Antibody variants against a DUF4180 domain-containing protein

The target, a DUF4180 domain-containing protein from Bacillota, had the sequence: MNYRVVNKNNVKYIEFASEAWKLSSEQDVVDCISICMEKDIYTIIFPSKVLSEDFFNLKTRLAGMALQKFINYHVKVAVIIEDEEQYNDRFKEMIMEANKGNNFRTFKNIQEAEIWISKL

The starting antibody Fv had the sequence: VH: QITLKESGPTLVKPTQTLTLTCTFSGFSFSKSRVYISWIRQPPGKALEWLASIYWNGKKVNNPSLKSRLTVTKDTSKNQVVLTMTNMDPVDTATYYCARFPLLPSLLGNEVVWGQGTLVTVSS VL: DIQMTQSPSSLSTSVGDRVTITCRASQGIYKWLAWYQQKPGKAPKLLIYAADKLQSGVASRFSGSGSGTDFTFTISSLQPEDVATYFCQQLYLPYLTFGQGTKLEIK

The two are predicted to dock like this:
């Protein structure tokens, strides 16, 4: 799993990226939190391509478990979703509810996510 | 060999502040992906988690006791310190420190408990 | 936080009998559950972790099973040295919680 530490203009976050790695298990969520703790940075950006199909399928409970763990470890999460139309209605409803809070949000691009992180 | 040992007073009067020290050896706290927890057990009763401190200094306290608890570390002395204010007879318990891995799958390799220390709160 | 409900609270049975103890979590914890043995005046001893993994040096008569919310601990043939209190612990969230314990005695 690859990640980058971004620190610019009062914005700090960890951006995950990988050619072959996808967040697909609870172990992967704990590994992400471990990296946050190691770097002392509690804000993450995930491109949608690093999230597994199971994450977007709410019946697997992966997204719900991930959100609960990130909240309990005080990790703020942004997911970059360029095209929401590719996801089912249940996932779209979950994002609409999550976007009302201040812990897990979706954005069309990284610039919008950085604006949100700057106000945290 | 990795060891943890609790030390501090065995008798405390009501309203006083309890300070307990967990002294550990056999690992580098700052270079391990572990946390040290304080856990108490009243005589004949269940274990109750109090607070944890992670290798990077992050802390988590039991919400029901949050205002009474402070946990700190001193890496130069290999110590974690618990401070608990406004002690009451119901706080009479054996107090343990224990080491746990961040990754639960490693519990078998990483868990270590101290022997415990009995603290009696009595006037 | 996650409440762990353990049953029974006490159990008295004979040497050689099969013993079963259960823990139920108030929410899903996947397999992140441990079982401990504790004898009077001693620190807890880990027996089982990740719901079903036997700790090194622990007798094979001890086992665990389950996932999600419902977990079972079993002693296949009770021995005299197994007299102790047994309890579960969840390690799914940072707010560690423990079962109330089961006092195991021999008739």
């Amino acid at each position: 799993m690859n990640y980058r530490v971004v620190n610019k203009n009062n914005v700090k976050y960890i951006e995950f990226a990988s050619e072959a790695w996808k967040l697909s298990s609870e172990q992967d969520v704990v590994d992400c939190i471990s990296i946050c703790m190691e770097k002392d940075i509690y804000t993450i950006i995930f491109p949608s391509k690093v999230l597994s199909e199971d994450f977007f399928n709410l019946k697997t409970r992966l997204a719900g478990m991930a959100l609960q763990k990130f909240i309990n470890y005080h990790v703020k999460v942004a997911v970059i979703i360029e095209d929401e139309e590719q996801y089912n209605d249940r996932f779209k409803e979950m994002i609409m509810e999550a976007n009302k809070g201040n812990n897990f949000r979706t954005f069309k691009n990284i610039q919008e996510a950085e604006i949100w992180i700057s106000k945290l | 060999q990795i060891t943890l040992k609790e030390s501090g007073p065995t008798l405390v009067k009501p309203t006083q502040t309890l300070t307990l020290t967990c002294t550990f050896s056999g690992f580098s706290f700052s270079k391990s992906r572990v946390y040290i927890s304080w856990i108490r057990q009243p005589p004949g009763k269940a274990l109750e988690w109090l607070a944890s401190i992670y290798w990077n200094g992050k802390k988590v306290n039991n919400p029901s006791l949050k205002s009474r608890l402070t946990v700190t570390k001193d890496t130069s002395k290999n110590q974690v310190v618990l401070t608990m204010t406004n002690m009451d007879p119901v706080d009479t318990a054996t107090y343990y420190c224990a080491r746990f891995p961040l990754l639960p799958s490693l519990l078998g390799n990483e868990v270590v408990w101290g022997q415990g220390t009995l603290v009696t709160v009595s006037s | 936080d996650i409440q762990m409900t353990q049953s029974p609270s006490s159990l008295s049975t004979s040497v050689g009998d099969r013993v079963t103890i259960t823990c139920r979590a108030s929410q899903g914890i996947y397999k992140w559950l441990a079982w401990y043995q504790q004898k009077p005046g001693k620190a807890p001893k880990l027996l089982i972790y990740a719901a079903d993994k036997l700790q090194s040096g622990v007798a094979s008569r001890f086992s665990g099973s389950g996932s999600g919310t419902d977990f079972t601990f079993t002693i296949s043939s009770l021995q005299p040295e197994d007299v102790a209190t047994y309890f579960c612990q969840q390690l799914y969230l940072p707010y560690l919680t423990f079962g109330q314990g089961t006092k195991l005695e021999i008739k």

The site comprised two largely helical stretches of the target, E26 to Y42 and R61 to H74. Binder residues are marked HC (heavy chain) or LC (light chain) and numbered sequentially along each chain; unmarked residues belong to the target. Every structure and binding outcome described here was computed rather than measured. The starting design could not be placed reliably on the target.

The first trial made HC N56T, and the predicted interaction benefited. In CDR-H2, the threonine lay against M37 and E38. Its methyl group may have suited the methionine better than a polar amide, although there was no reliable earlier pose for comparison. This variant became the running best.

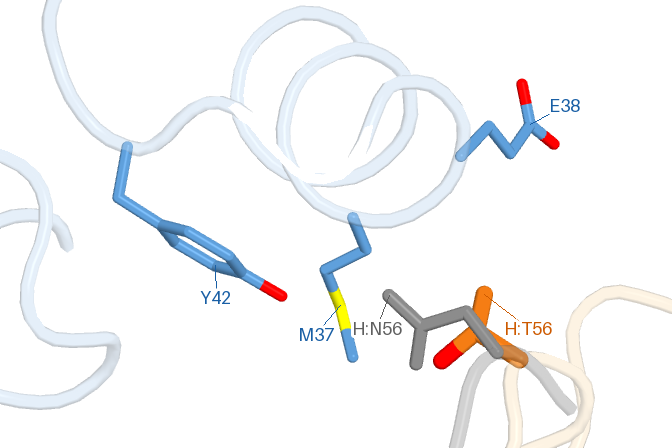
HC N56T beside M37, E38 and Y42, with the old side chain gray, the new one orange and target residues blue. The close-ups each come from a single predicted structure, whose polar contacts are dashed; only those that persist from model to model count as bonds in the text.

The second trial made HC P104I + LC L93S, and the modelled hold on the target was far tighter. In CDR-H3, the proline had made no consistent contact and the isoleucine only grazed E26. In CDR-L3, the leucine had rested on N72, whereas serine merely brushed N72 and Y73. Meanwhile LC Y30 gained R61 and G64, and LC W32 gained V30, suggesting that the light chain had settled more closely. Neither change could be credited alone, and both were carried forward.

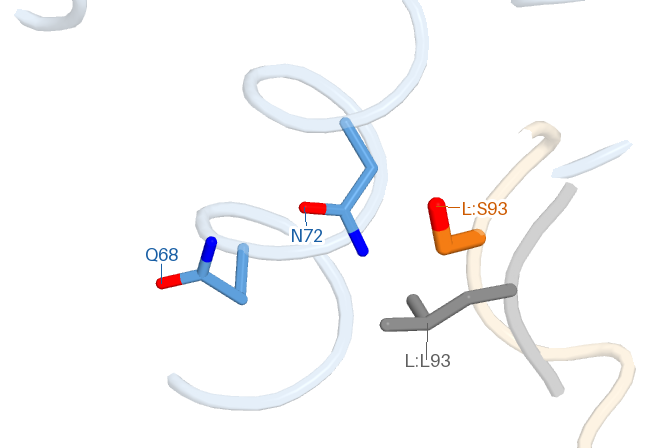
LC L93S beside Q68 and N72.

The HC L102F + LC S93T variant was predicted to be a greatly impaired binder. The phenylalanine extended the leucine's contact with V30 to I33, S34, M37 and Y73, and the threonine pressed on N72, but LC Y30 lost R61 and G64. Added bulk at either position may have displaced the light chain. Neither change was kept.

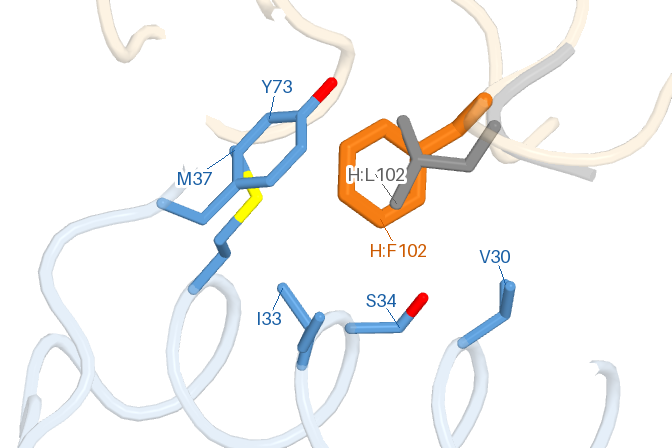
HC L102F among V30, I33, S34, M37 and Y73.

With LC Y30L, the computed interface was much worse than that of the running best. This CDR-L1 tyrosine had covered R61, G64 and M65 and hydrogen-bonded to the M65 backbone. Leucine kept only the packing against M65, and LC Y92 also lost its bond to that backbone. The position appeared to need the reach of the ring, its hydroxyl, or both.

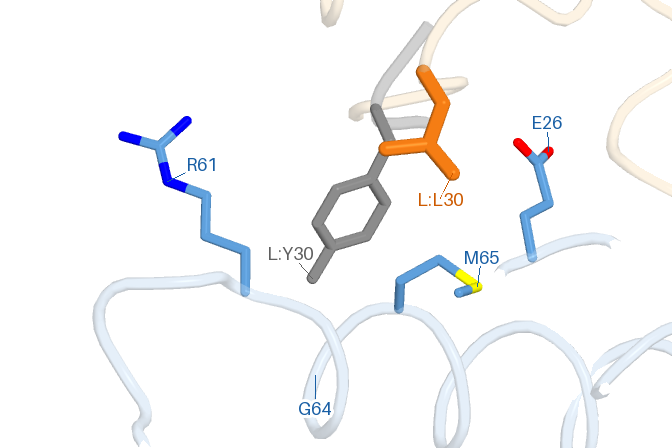
LC Y30L near E26, R61, G64 and M65.

After HC W55N + LC Y92E, the interface was predicted to be far less stable. The CDR-H2 tryptophan had spanned S34, M37 and E38, with a hydrogen bond to E38, while asparagine found no lasting partner. The glutamate gave up M65 but formed a salt bridge with K69 and a hydrogen bond to N72, and LC Y30 lost its bond to M65. The new polar contacts apparently could not replace the lost aromatic surface, though the cost of each change was not separable.

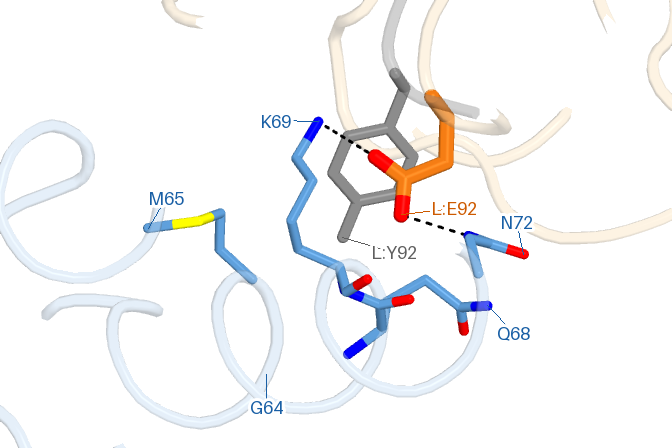
LC Y92E beside M65, Q68, K69 and N72.

Predicted binding after LC W32Y + LC Y92F was on par with that of the running best, which was retained. In CDR-L1, tyrosine preserved the tryptophan's hydrogen bond to E26 and its packing against E26 and K69, but missed V30. The phenylalanine lost M65 yet stayed against Q68 and K69. Keeping rings alongside the long lysine side chain may explain the tolerance.

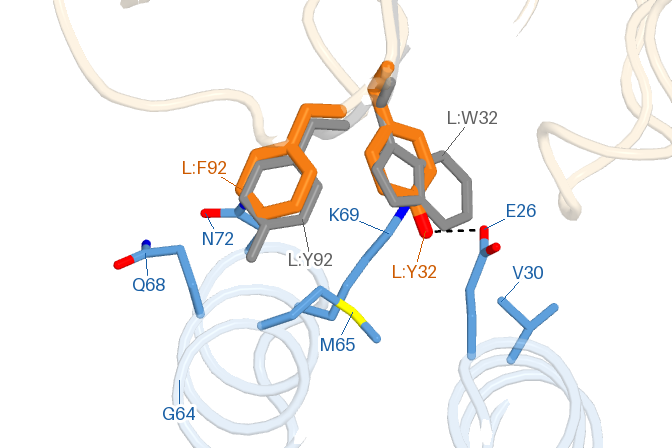
LC W32Y + LC Y92F with E26, V30, M65, Q68 and K69.

With HC R33Y, the predicted interaction suffered severely. This CDR-H1 arginine had formed salt bridges with both D31 and E38 while lying across S34, and the tyrosine variant could not be positioned with confidence. A long, positive side chain seemed important for bridging two acidic residues two helical turns apart.

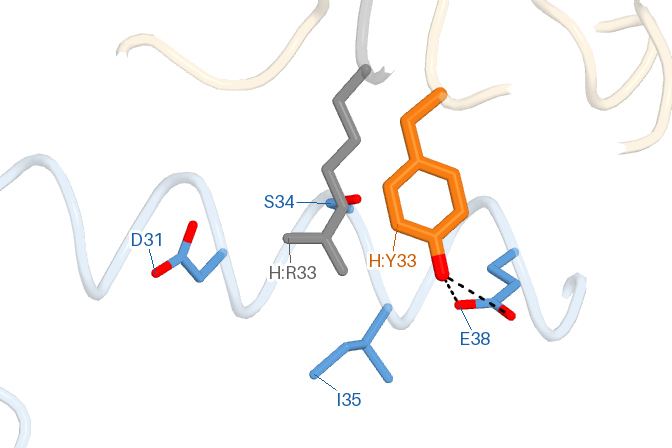
HC R33Y facing D31, S34, I35 and E38.

LC Y95M left the modelled hold neither tighter nor looser. The CDR-L3 tyrosine had only skimmed H74, and methionine made no persistent contact, so there was probably little to lose. HC K58 picked up M37 without evident benefit, and the change was not kept.

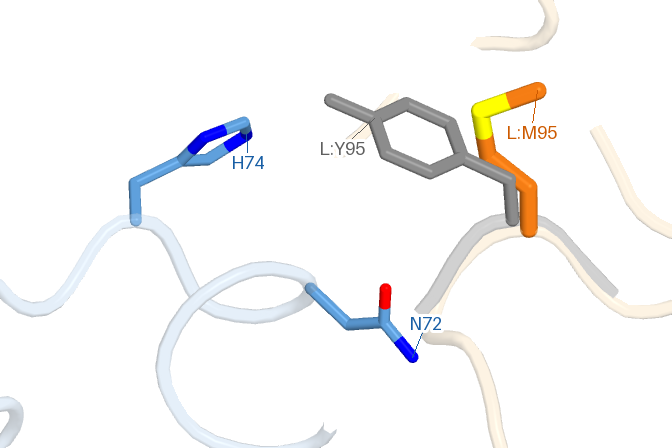
LC Y95M near N72 and H74.

The HC T56V + LC Y92F variant was predicted to be an improved binder. Valine met M37 and E38 as threonine had, with a methyl in place of the hydroxyl. Phenylalanine gave up the tyrosine's hydrogen bond to the M65 backbone but still lay against M65, Q68 and K69, its own backbone bonded to K69. No new contact explained the gain; less polar surfaces may have suited the two methionines, but neither change was isolated. Both entered the running best.

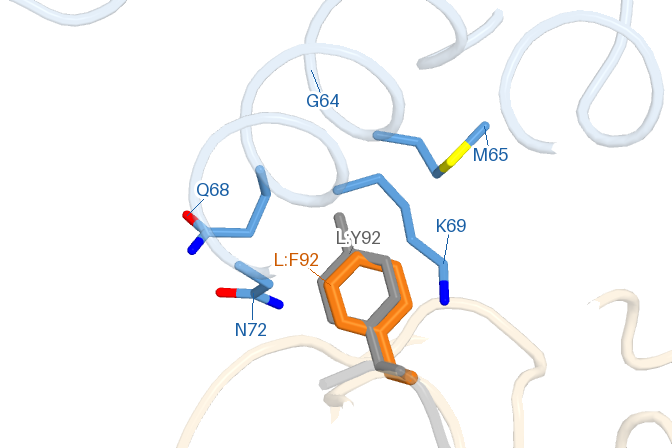
LC Y92F beside G64, M65, Q68, K69 and N72.

For HC R33Y + LC L91V, the computed interface was far poorer than that of the new running best. Both salt bridges gave way to a glancing contact with E38, and HC W55 lost its hydrogen bond to that residue. Leucine and valine alike scarcely reached K69. Since HC R33Y had already been damaging alone, it was the likelier cause.

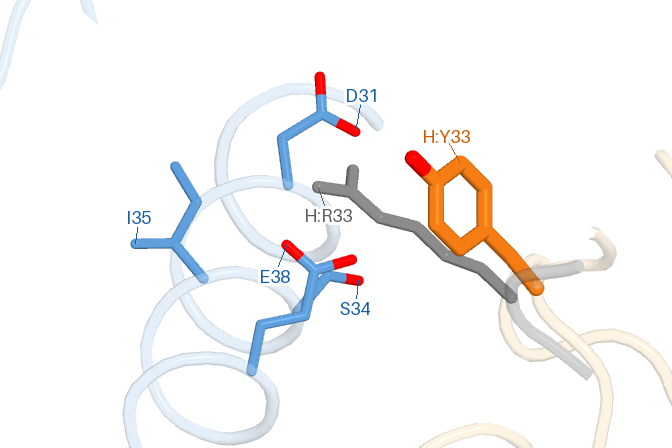
HC R33Y with D31, S34, I35 and E38.

After LC F92W + LC S93R, the modelled interface was less stable. Tryptophan retained M65 and Q68 but lost both the packing and the backbone hydrogen bond to K69. Its backbone bonded to N72 instead, as did the arginine, where serine had made only light contact. The larger pair may have drawn CDR-L3 away from a more useful grip on K69.

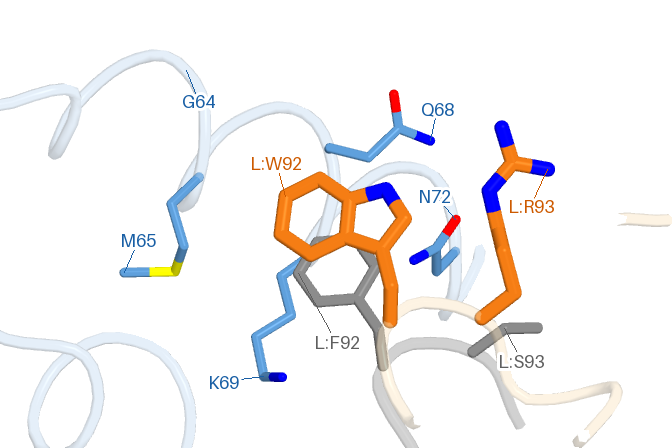
LC F92W + LC S93R beside M65, Q68, K69 and N72.

Predicted binding after HC R33Q + LC S93N was far worse than that of the running best. Glutamine, polar but uncharged, only brushed Q27, D31 and S34 and could form neither salt bridge. The asparagine settled against N72, while LC W32 lost its bond to E26 and LC F92 lost M65. The result fitted a need for positive charge at HC 33, although the light-chain change may have contributed.

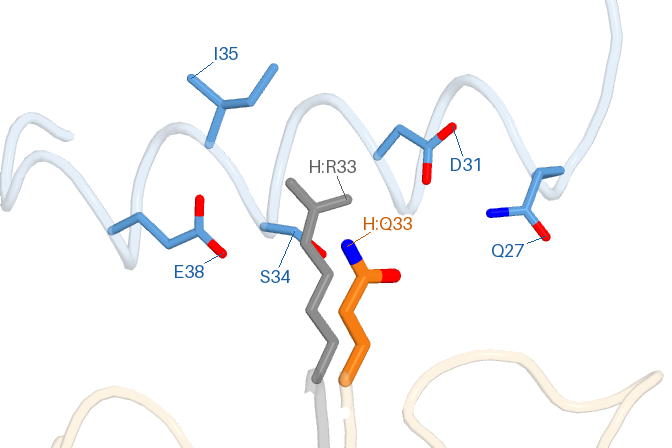
HC R33Q facing Q27, D31, S34 and E38.

With HC V56F + LC Y30S, the computed interaction suffered heavily. Phenylalanine reached only the valine's partners, M37 and E38, while serine lost the tyrosine's contact with R61 and its bond to the M65 backbone. HC R33 also parted from S34 and E38, and HC Y54 from Y73, although HC K58 gained a salt bridge with D40. Crowding in CDR-H2 and a gap in CDR-L1 were both plausible causes.

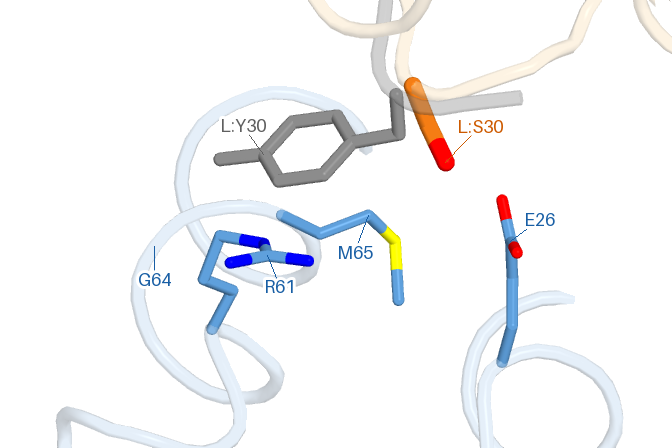
LC Y30S near E26, R61, G64 and M65.

LC Q27H + LC F92Q loosened the predicted hold. In CDR-L1, histidine gave up only a marginal contact with Q68. The new glutamine at LC 92 hydrogen-bonded to K69 and the M65 backbone but no longer packed against the methionine. LC Y30 lost its bond to M65, and LC W32 lost V30 and its bond to E26, which now bonded to HC I104 and HC S105. The phenylalanine ring may therefore have helped to position its aromatic neighbours.

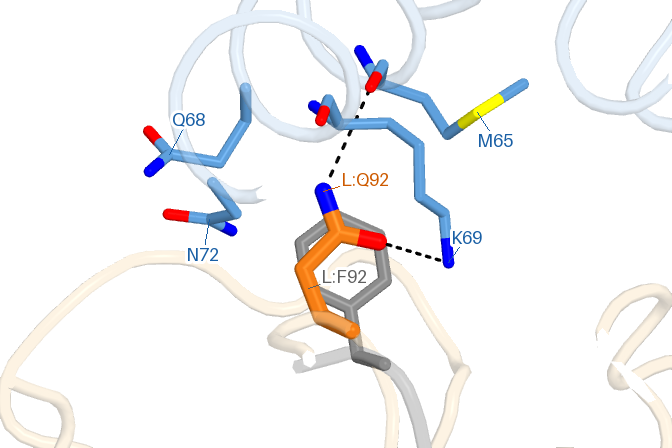
LC F92Q beside M65, Q68, K69 and N72.

The HC Y54F + HC I104T variant was modelled as an equivalent binder and was not adopted. Phenylalanine sat against M37 and Y73 just as the CDR-H2 tyrosine had, suggesting that the hydroxyl was dispensable. Threonine, like isoleucine, hardly reached E26.

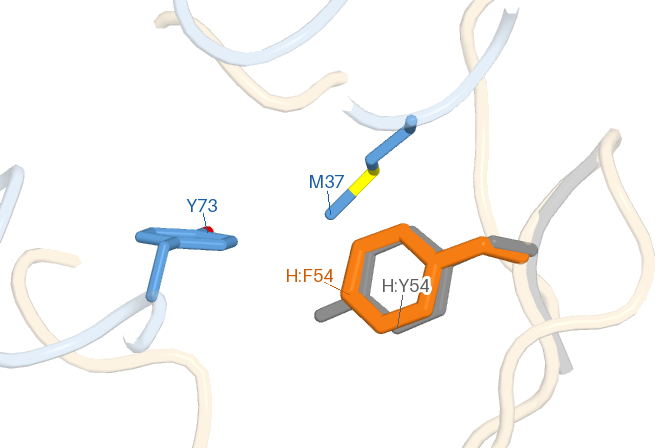
HC Y54F with M37 and Y73.

For LC F92Q + LC Y95Q, the interface was expected to be worse than that of the running best. Glutamine at LC 92 again traded packing against M65 for a hydrogen bond to K69, with the same losses at LC Y30 and LC W32. At LC 95, only the faint contact with H74 disappeared. The repeated pattern pointed to LC F92Q, although it was never tried alone.

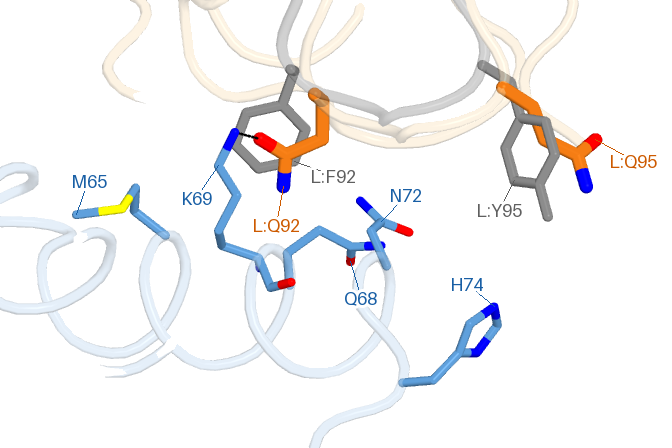
LC F92Q + LC Y95Q near M65, Q68, K69, N72 and H74.

After HC R33G + LC W32Y, the predicted interface was far less stable. Glycine left nothing to pair with D31 and E38, and HC L103 lost V30. The tyrosine again kept the tryptophan's contacts with E26 and K69 but not V30. Because that change had been tolerated in an earlier pair, removal of the arginine was the more probable cause.

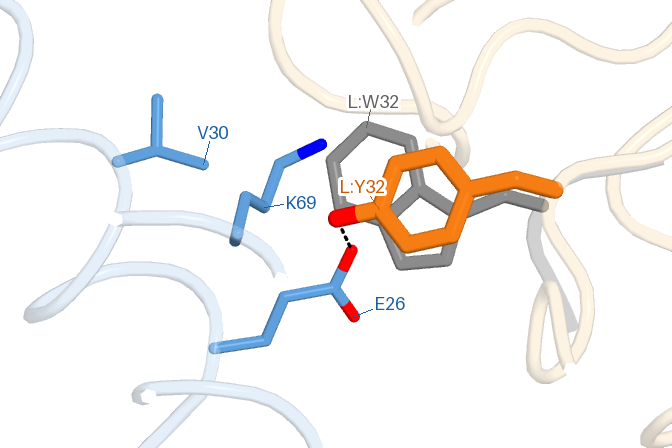
LC W32Y beside E26, V30 and K69.

The best design overall came from the ninth trial and differed from the start by HC N56V + HC P104I + LC Y92F + LC L93S. It had a confidently modelled interface and was predicted to bind far better than the start. Its sequence was: VH: QITLKESGPTLVKPTQTLTLTCTFSGFSFSKSRVYISWIRQPPGKALEWLASIYWVGKKVNNPSLKSRLTVTKDTSKNQVVLTMTNMDPVDTATYYCARFPLLISLLGNEVVWGQGTLVTVSS VL: DIQMTQSPSSLSTSVGDRVTITCRASQGIYKWLAWYQQKPGKAPKLLIYAADKLQSGVASRFSGSGSGTDFTFTISSLQPEDVATYFCQQLFSPYLTFGQGTKLEIK

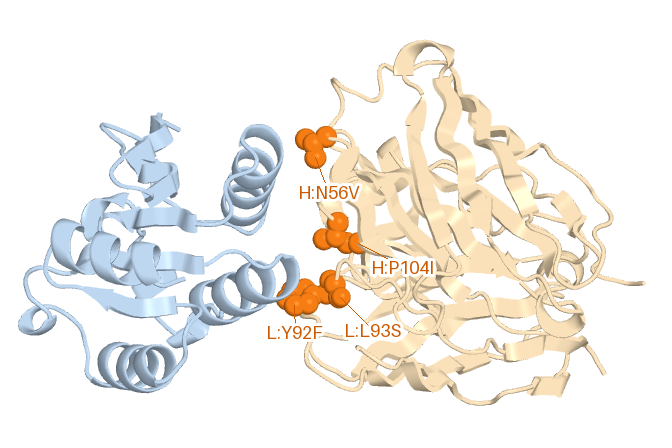
The final complex, with the target pale blue, the binder pale orange and side chains that differ from the start as orange spheres.

On the first helix, the predictions favored arginine at HC 33 to bridge D31 and E38, tryptophan at HC 55 across S34, M37 and E38, an aromatic ring at HC 54 against M37 and Y73, and a compact, branched residue such as valine at HC 56. Leucines at HC 102 and HC 103 covered V30. Toward the second helix, they favored tyrosine at LC 30 bonded to the M65 backbone, a hydrogen-bonding aromatic at LC 32 between E26 and K69, and phenylalanine or tyrosine at LC 92. A small residue at LC 93 also seemed preferable, though only paired changes supported this, while LC 95 and HC 104 allowed some variation. The predictions weighed against removing the charge at HC 33 or the ring at LC 30 and, less directly, against replacing the rings at HC 55 and LC 92 with polar side chains or adding bulk at HC 56, HC 102, LC 92 or LC 93, even where new contacts appeared.